# Substitutions in a minibinder against a bacterial PIN domain-containing protein

The target is a bacterial PIN domain-containing protein.

Target sequence: METLVDSNVILDVFTDDRVWGDWSATALAQAADRGPLIINPIIYGEVSTRFVRVEDLDDALPAEGFRRDALPWDAAFLAAKAFADDRRRGGIRTSTLPDFLIGAHAAVRGFTLLTRDVARYRTSYPTVALIAPRAEGRSSS

Starting binder sequence: MNWEQAAAAFYEALKKFVKLVQAQDEAERLARENPGLGGEELQKLVEKAVEEKREFKKEYDPIPDMFKKKVDEKHGPRV

Predicted starting complex, target first:
């Protein structure tokens, strides 16, 4: 099982987040037990805001622990439609095009998506299996 | 070392490495933004942060590969 890892989960580990750091580290370990952990250029870029040197970023996202997958062109199109539809529905203003690109990548490739925020993805990407806090231990999406 | 120990070692090492990276980056930012005020003291902080990161990196560098080997042992061949 291949798992795409949302940026916030990685950042929780990087910052040793007081609330989420242990959950995110445990979730990463459990997903890695089931298959490869995947990141993409959007996730890489979002994580990179915490780094001055690309060498340090690449050391913090080692290929042994994080496989890099390119964003498919059809995922880019799907994300744009999902974003536009969300805006027409009066969707939450905190959801951004990068979030829609991440969700679309999981949808197109059939990746499970590891995220802290189920609501961000459930409406726009109902076919994507989610790993998320709390009740998601039984996996309903 | 079993898989659970290897996973814990990997993510703990990752946290520490990133903390040292951020400490270096913050020290460099402070030195850049305060060129006249305590400049020699800020430069010493930069040098200390660079050294601490470099020393830990020696311990860090093999850990991702050790973790991947444990994952491969658990799930079989080639990842």

All structures and outcomes here are computed predictions, not laboratory measurements.

## Trial 1: Y11P and Q24M

In the binder's first helix, Y11 rests against target L28 and A29, while Q24 only grazes target R53. The takeaway for Y11P with Q24M is that predicted binding deteriorates sharply. The variant cannot be placed reliably on the target. Proline probably disrupts the helix, although its effect is not separated from that of Q24M. The starting binder remains the parent sequence.

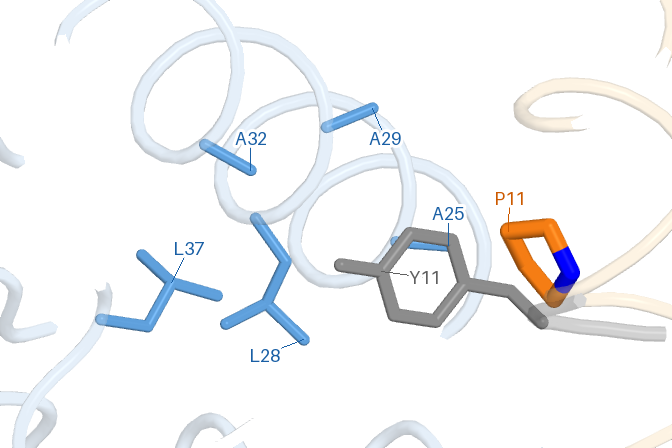
Y11P, overlaid on the parent pose near target L28 and A29, with the old side chain gray, the new one orange and target residues blue. In every panel, a dashed line is a polar contact in that particular model; the text goes by what most predictions agree on, which may be fewer bonds.

## Trial 2: W3L and Y11F

Binder W3 lies against target D33, and Y11 against target L28 and A29. The sequence containing W3L and Y11F is predicted to bind more tightly. L3 keeps the D33 contact, F11 additionally reaches target L37, and binder E4 now meets target A29 and D33. A ring without a hydroxyl may suit this nonpolar patch, but either substitution could be responsible. Both enter the parent sequence.

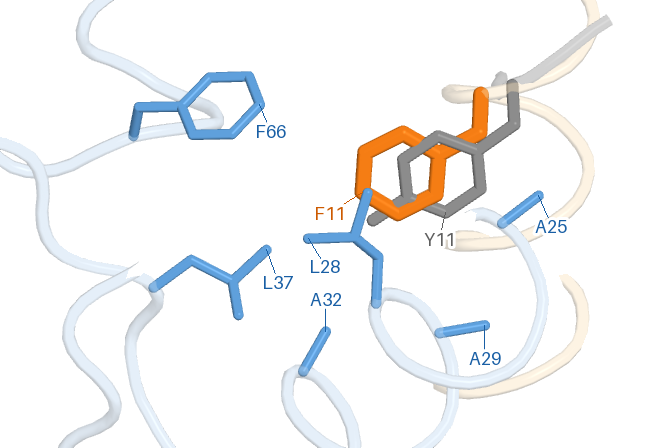
Y11F beside target L28, A29 and L37.

## Trial 3: P64K

In the binder's second helix, P64 touches target P62. With P64K engineered in, the binder is expected to be a tighter partner. K64 retains that contact and forms a salt bridge with target D59. The gain may come from this charge pairing, from removing a proline from a helix, or from both. P64K is carried forward.

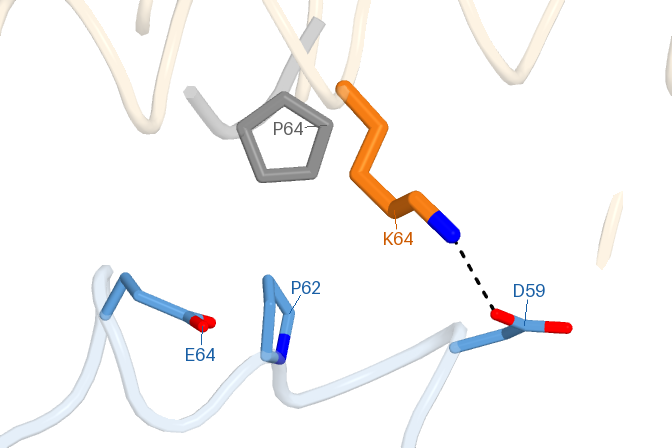
P64K beside target D59, P62 and E64.

## Trial 4: F10S and K57R

Binder F10 sits against target P62 and F66, and K57 pairs with target D59. Carrying F10S and K57R, the binder is predicted to bind much as before. S10 makes no lasting contact, while R57 bridges both target D56 and D59. The added salt bridge could offset the lost packing, or neither change may matter much. Neither is kept.

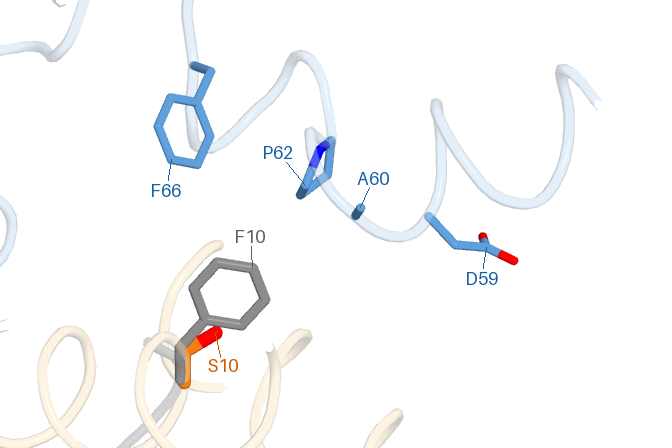
F10S near target P62 and F66.

## Trial 5: E4H

Binder E4 touches target Q30 and D33, placing two negative charges close together. The computed call on E4H is neutral. H4 removes that repulsion, reaches target A29 and forms a backbone hydrogen bond with D33. These apparently favorable changes bring no clear gain, and the parent sequence keeps E4.

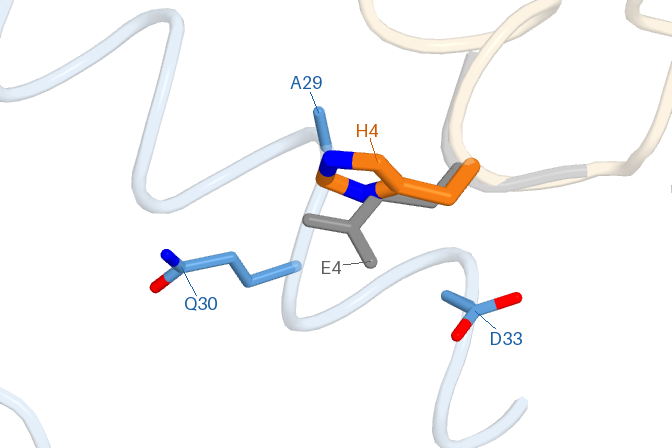
E4H beside target A29, Q30 and D33.

## Trial 6: K53T

K53, in the binder's second helix, forms a salt bridge with target D56. The takeaway for K53T is that predicted binding holds steady. The shorter threonine has no stable partner on the target, which suggests that this bridge is dispensable. The substitution is not adopted.

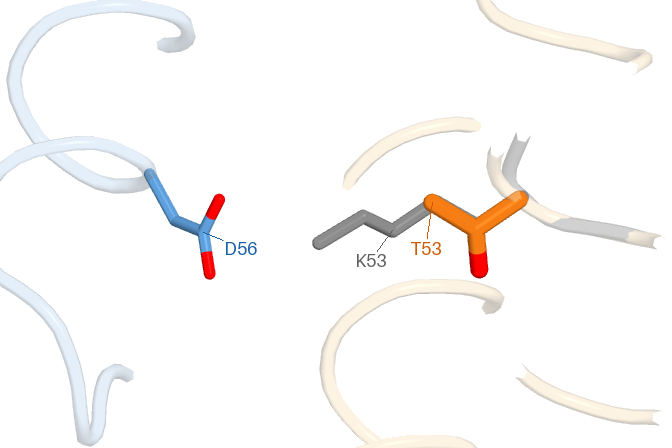
K53T near target D56.

## Trial 7: V21I

Binder V21 rests on target F51 and D56. The sequence containing V21I binds with about the same predicted tightness. I21 touches the same two residues, so its extra carbon appears to add little. V21 stays.

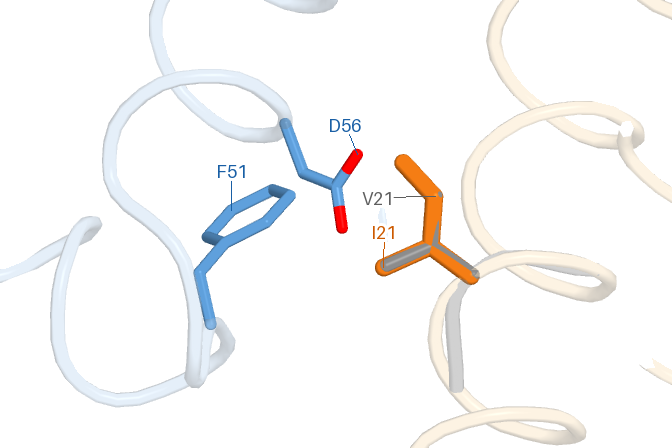
V21I beside target F51 and D56.

## Trial 8: A7M and K74N

Binder A7 touches target A29, while K74 forms a salt bridge with target D33 and hydrogen-bonds to its backbone. With A7M and K74N built in, the binder is expected to be a looser partner. M7 additionally reaches target L28, A32 and L37, but binder L3 loses target D33 and binder E4 loses target Q30. N74 keeps only the hydrogen bond. Methionine may displace the start of the helix, or the lost salt bridge may be costly. Both are dropped.

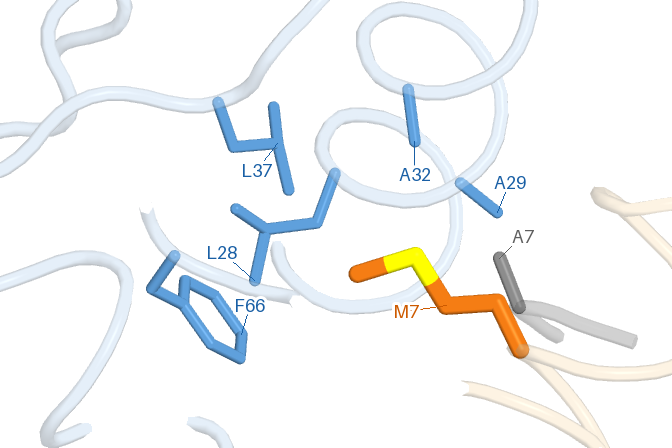
A7M among target L28, A29, A32 and L37.

## Trial 9: H75Y

Near the binder's C-terminus, H75 hydrogen-bonds to the backbone of target A32, D33 and G35 and lies against G35 and P36. Bearing H75Y, the binder is predicted to engage the target as before. Y75 reproduces these contacts, so either polar aromatic ring seems to fit. The parent sequence retains H75.

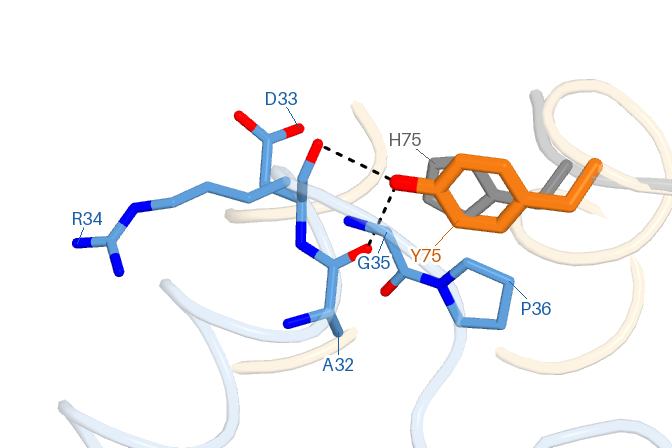
H75Y beside target A32, D33, G35 and P36.

## Trial 10: A8L and D25N

Binder A8 only brushes target A29. Binder D25 touches target V52 and pairs with R53, but sits near the target's negative D56. For A8L with D25N, the predicted effect is neutral. L8 meets target A25 and A29, while N25 keeps V52 and hydrogen-bonds to the backbone of target R50. Removing the charge eliminates an attraction and a repulsion, which may cancel. Neither substitution is retained.

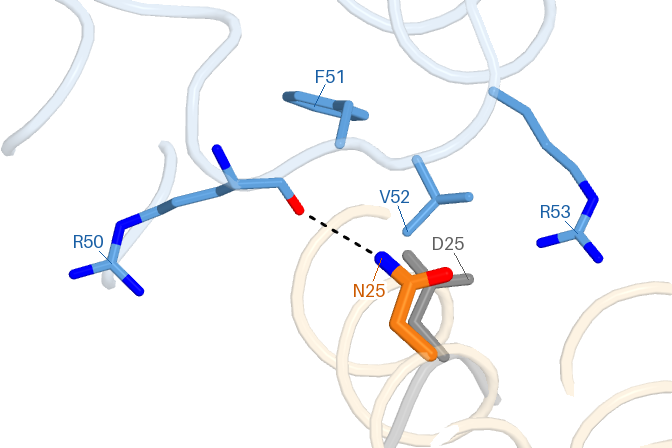
D25N near target R50, V52 and R53.

## Trial 11: K15Y and K68Y

Binder K15 lies along target V13 and forms salt bridges with D16 and D22. Binder K68 touches target P62 and pairs with E64. The takeaway for K15Y with K68Y is a steep fall in predicted binding. Y15 touches target T15 and D16, and Y68 touches target E64, but the salt bridges are gone, and binder F11 loses target A25 and L37. Removing positive charge opposite acidic residues is a likely cause, though the two positions are not tested separately. The parent sequence stands.

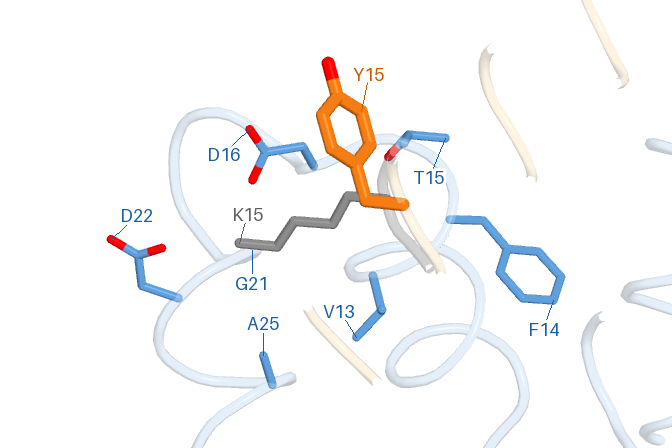
K15Y near target V13, T15, D16 and D22.

## Trial 12: A8Y

Binder A8 makes only marginal contact with target A29. The sequence containing A8Y is modelled to bind about as tightly as the parent sequence. Y8 spreads over target A25, T26 and A29, so this position seems to accommodate bulk without benefiting from it. A8 is retained.

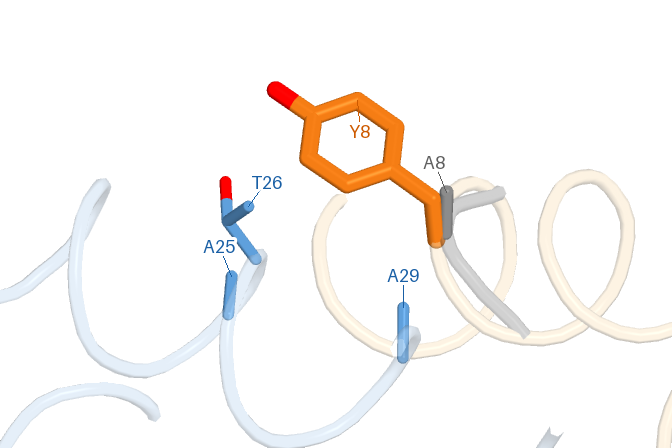
A8Y beside target A25, T26 and A29.

## Trial 13: K64M and K68I

Binder K64 and K68 both touch target P62 and pair with target D59 and E64, respectively. With K64M and K68I introduced, the binder is expected to be an essentially unchanged partner. Both salt bridges disappear, but both new side chains still contact P62, and I68 also touches E64. Nonpolar packing appears sufficient here, suggesting that P64K may have helped largely by removing proline. Both lysines stay.

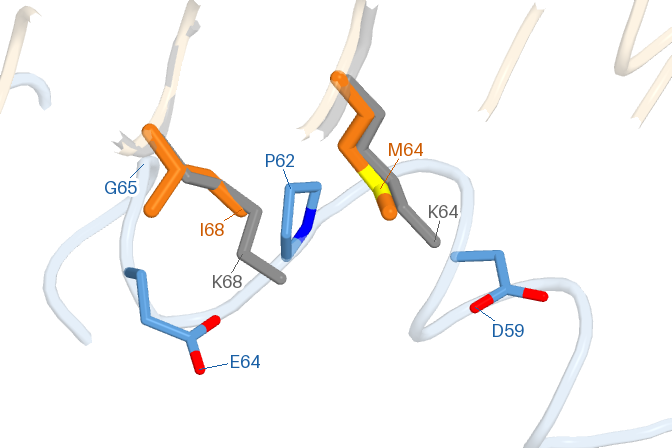
K64M and K68I near target D59, P62 and E64.

## Trial 14: V21D

Binder V21 contacts target F51 and D56. Carrying V21D, the binder is predicted to bind about as readily as before. D21 loses F51 and places a negative charge beside D56; the contacts do not explain why this is tolerated. The substitution is not carried forward.

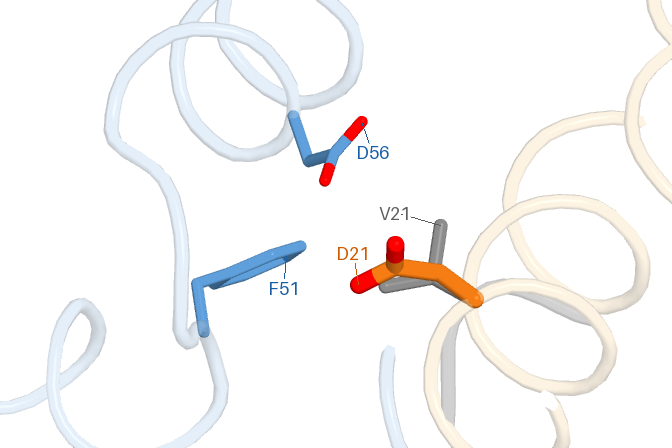
V21D near target F51 and D56.

## Trial 15: F11W and K68T

Binder F11 nestles among target A25, L28, A29, L37 and F66, while K68 contacts target P62 and E64. The computed call on F11W with K68T is strongly unfavorable. The binder adopts a different pose: W11 touches target L28, P62 and F66 and hydrogen-bonds to the A60 backbone, while T68 moves to target D16. Tryptophan may be too large for the original site, although K68T could contribute. Both are discarded.

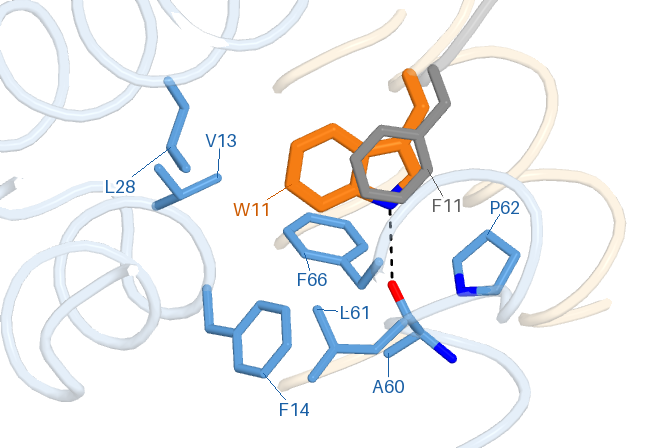
F11W, with the parent binder overlaid on the new pose, near target L28, A60, P62 and F66.

## Trial 16: E4S and Y60N

Binder E4 touches target Q30 and D33, while Y60 leans on target D59 and hydrogen-bonds to its backbone. The takeaway for E4S with Y60N is that predicted binding deteriorates greatly. S4 touches only D33, and N60 no longer holds any target residue. Since position 4 tolerates histidine, losing the tyrosine's reach is the likelier cause, though this trial does not isolate it. Neither substitution is kept.

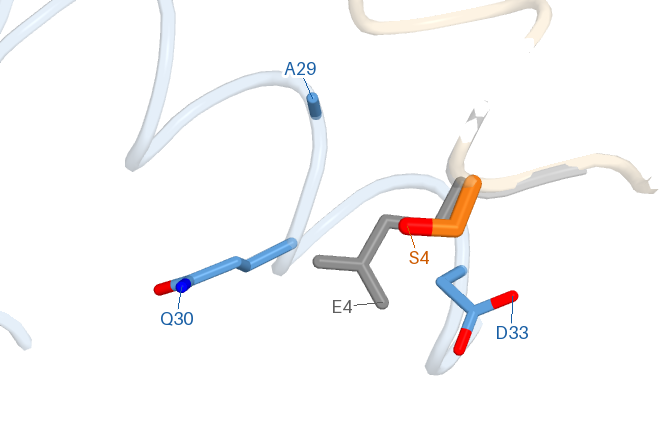
E4S near target A29, Q30 and D33.

## Trial 17: F10Y and K68I

Binder F10 contacts target P62 and F66, and K68 touches target P62 and pairs with E64. The sequence containing F10Y and K68I shows little change in predicted tightness. Y10 keeps F66 and trades P62 for a hydrogen bond to the backbone of target A60, while I68 preserves packing without the salt bridge. The exchanges seem roughly even, and the parent sequence is unchanged.

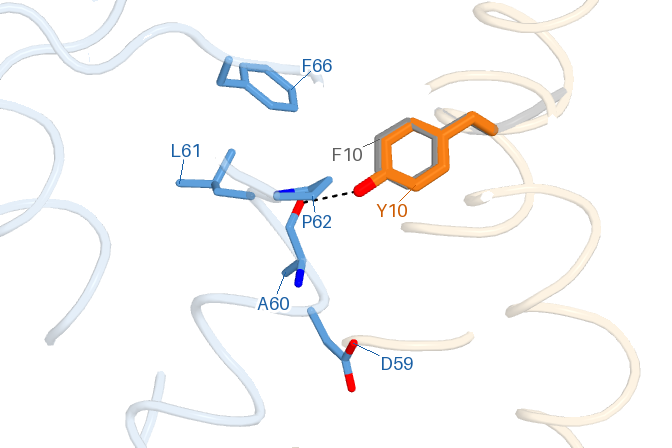
F10Y beside target A60, P62 and F66.

## Trial 18: F11I

Binder F11 occupies the patch formed by target A25, L28, A29, L37 and F66. With F11I engineered in, the binder is expected to be a comparable partner. I11 gives up L37 and F66 but gains target V13, suggesting that a hydrophobic side chain of moderate size serves here without being aromatic. F11 stays.

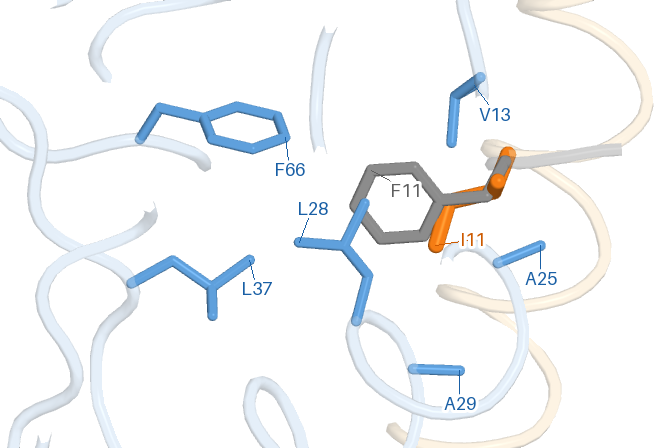
F11I among target V13, A25, L28 and A29.

## Trial 19: D25Y and K68I

Binder D25 touches target V52 and pairs with R53 close to D56, while binder K68 pairs with target E64. Bearing D25Y and K68I, the binder is predicted to bind much as before. Y25 lies against target F51 and V52 and hydrogen-bonds to D56 and the backbone of V52 and R53. I68 still touches target P62 and E64. The new contacts may only compensate for the lost salt bridges, and neither substitution is adopted.

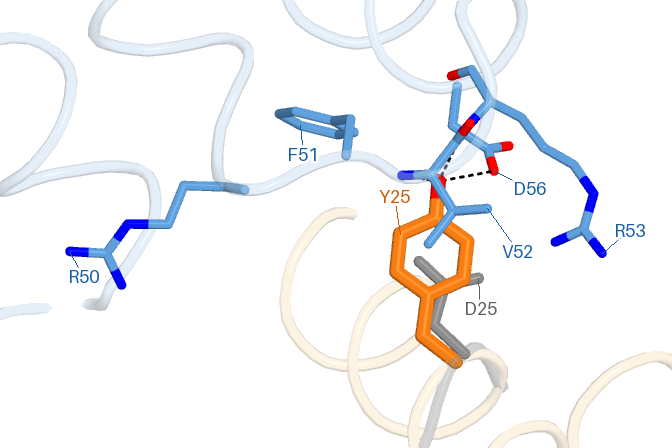
D25Y beside target F51, V52, R53 and D56.

## The design with W3L, Y11F and P64K

The best design overall carries W3L, Y11F and P64K. It is predicted to bind far better than the starting binder, and its interface is modelled with confidence.

Final binder sequence: MNLEQAAAAFFEALKKFVKLVQAQDEAERLARENPGLGGEELQKLVEKAVEEKREFKKEYDPIKDMFKKKVDEKHGPRV

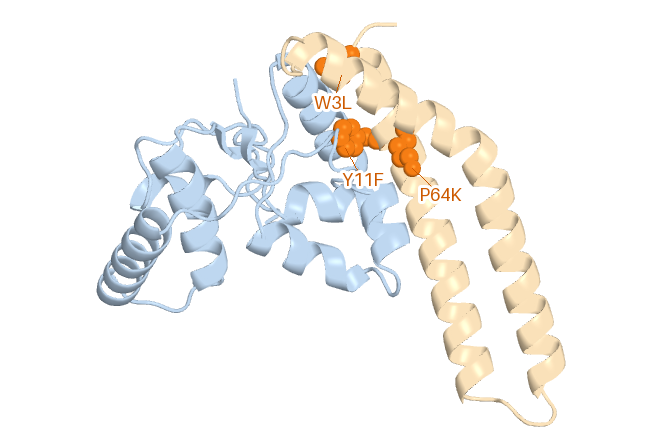
The final complex, with the target pale blue, the binder pale orange and the side chains changed by W3L, Y11F and P64K as orange spheres.

Against this target, the predictions favor a hydrophobic face on the first helix, with phenylalanine or isoleucine at binder position 11 against target L28 and A29. Leucine at position 3 is supported only together with Y11F. Binder L14, F17 and V18 extend this face but are not varied. On the second helix, the predictions favor a helix-compatible residue at position 64, such as lysine or methionine, and accept histidine or tyrosine at 75.

Paired substitutions suggest keeping a positive charge at binder position 15, opposite target D16 and D22, and tyrosine at 60, against target D59. They also support a small residue at 7 together with lysine at 74. Binder positions 8, 10, 21, 25 and 53 tolerate the changes tried, and 68 accepts isoleucine, so extra contacts alone do not ensure better predicted binding. The choices to avoid appear to be proline within the contacting helices, tryptophan at 11, and replacing both K15 and K68 with tyrosine.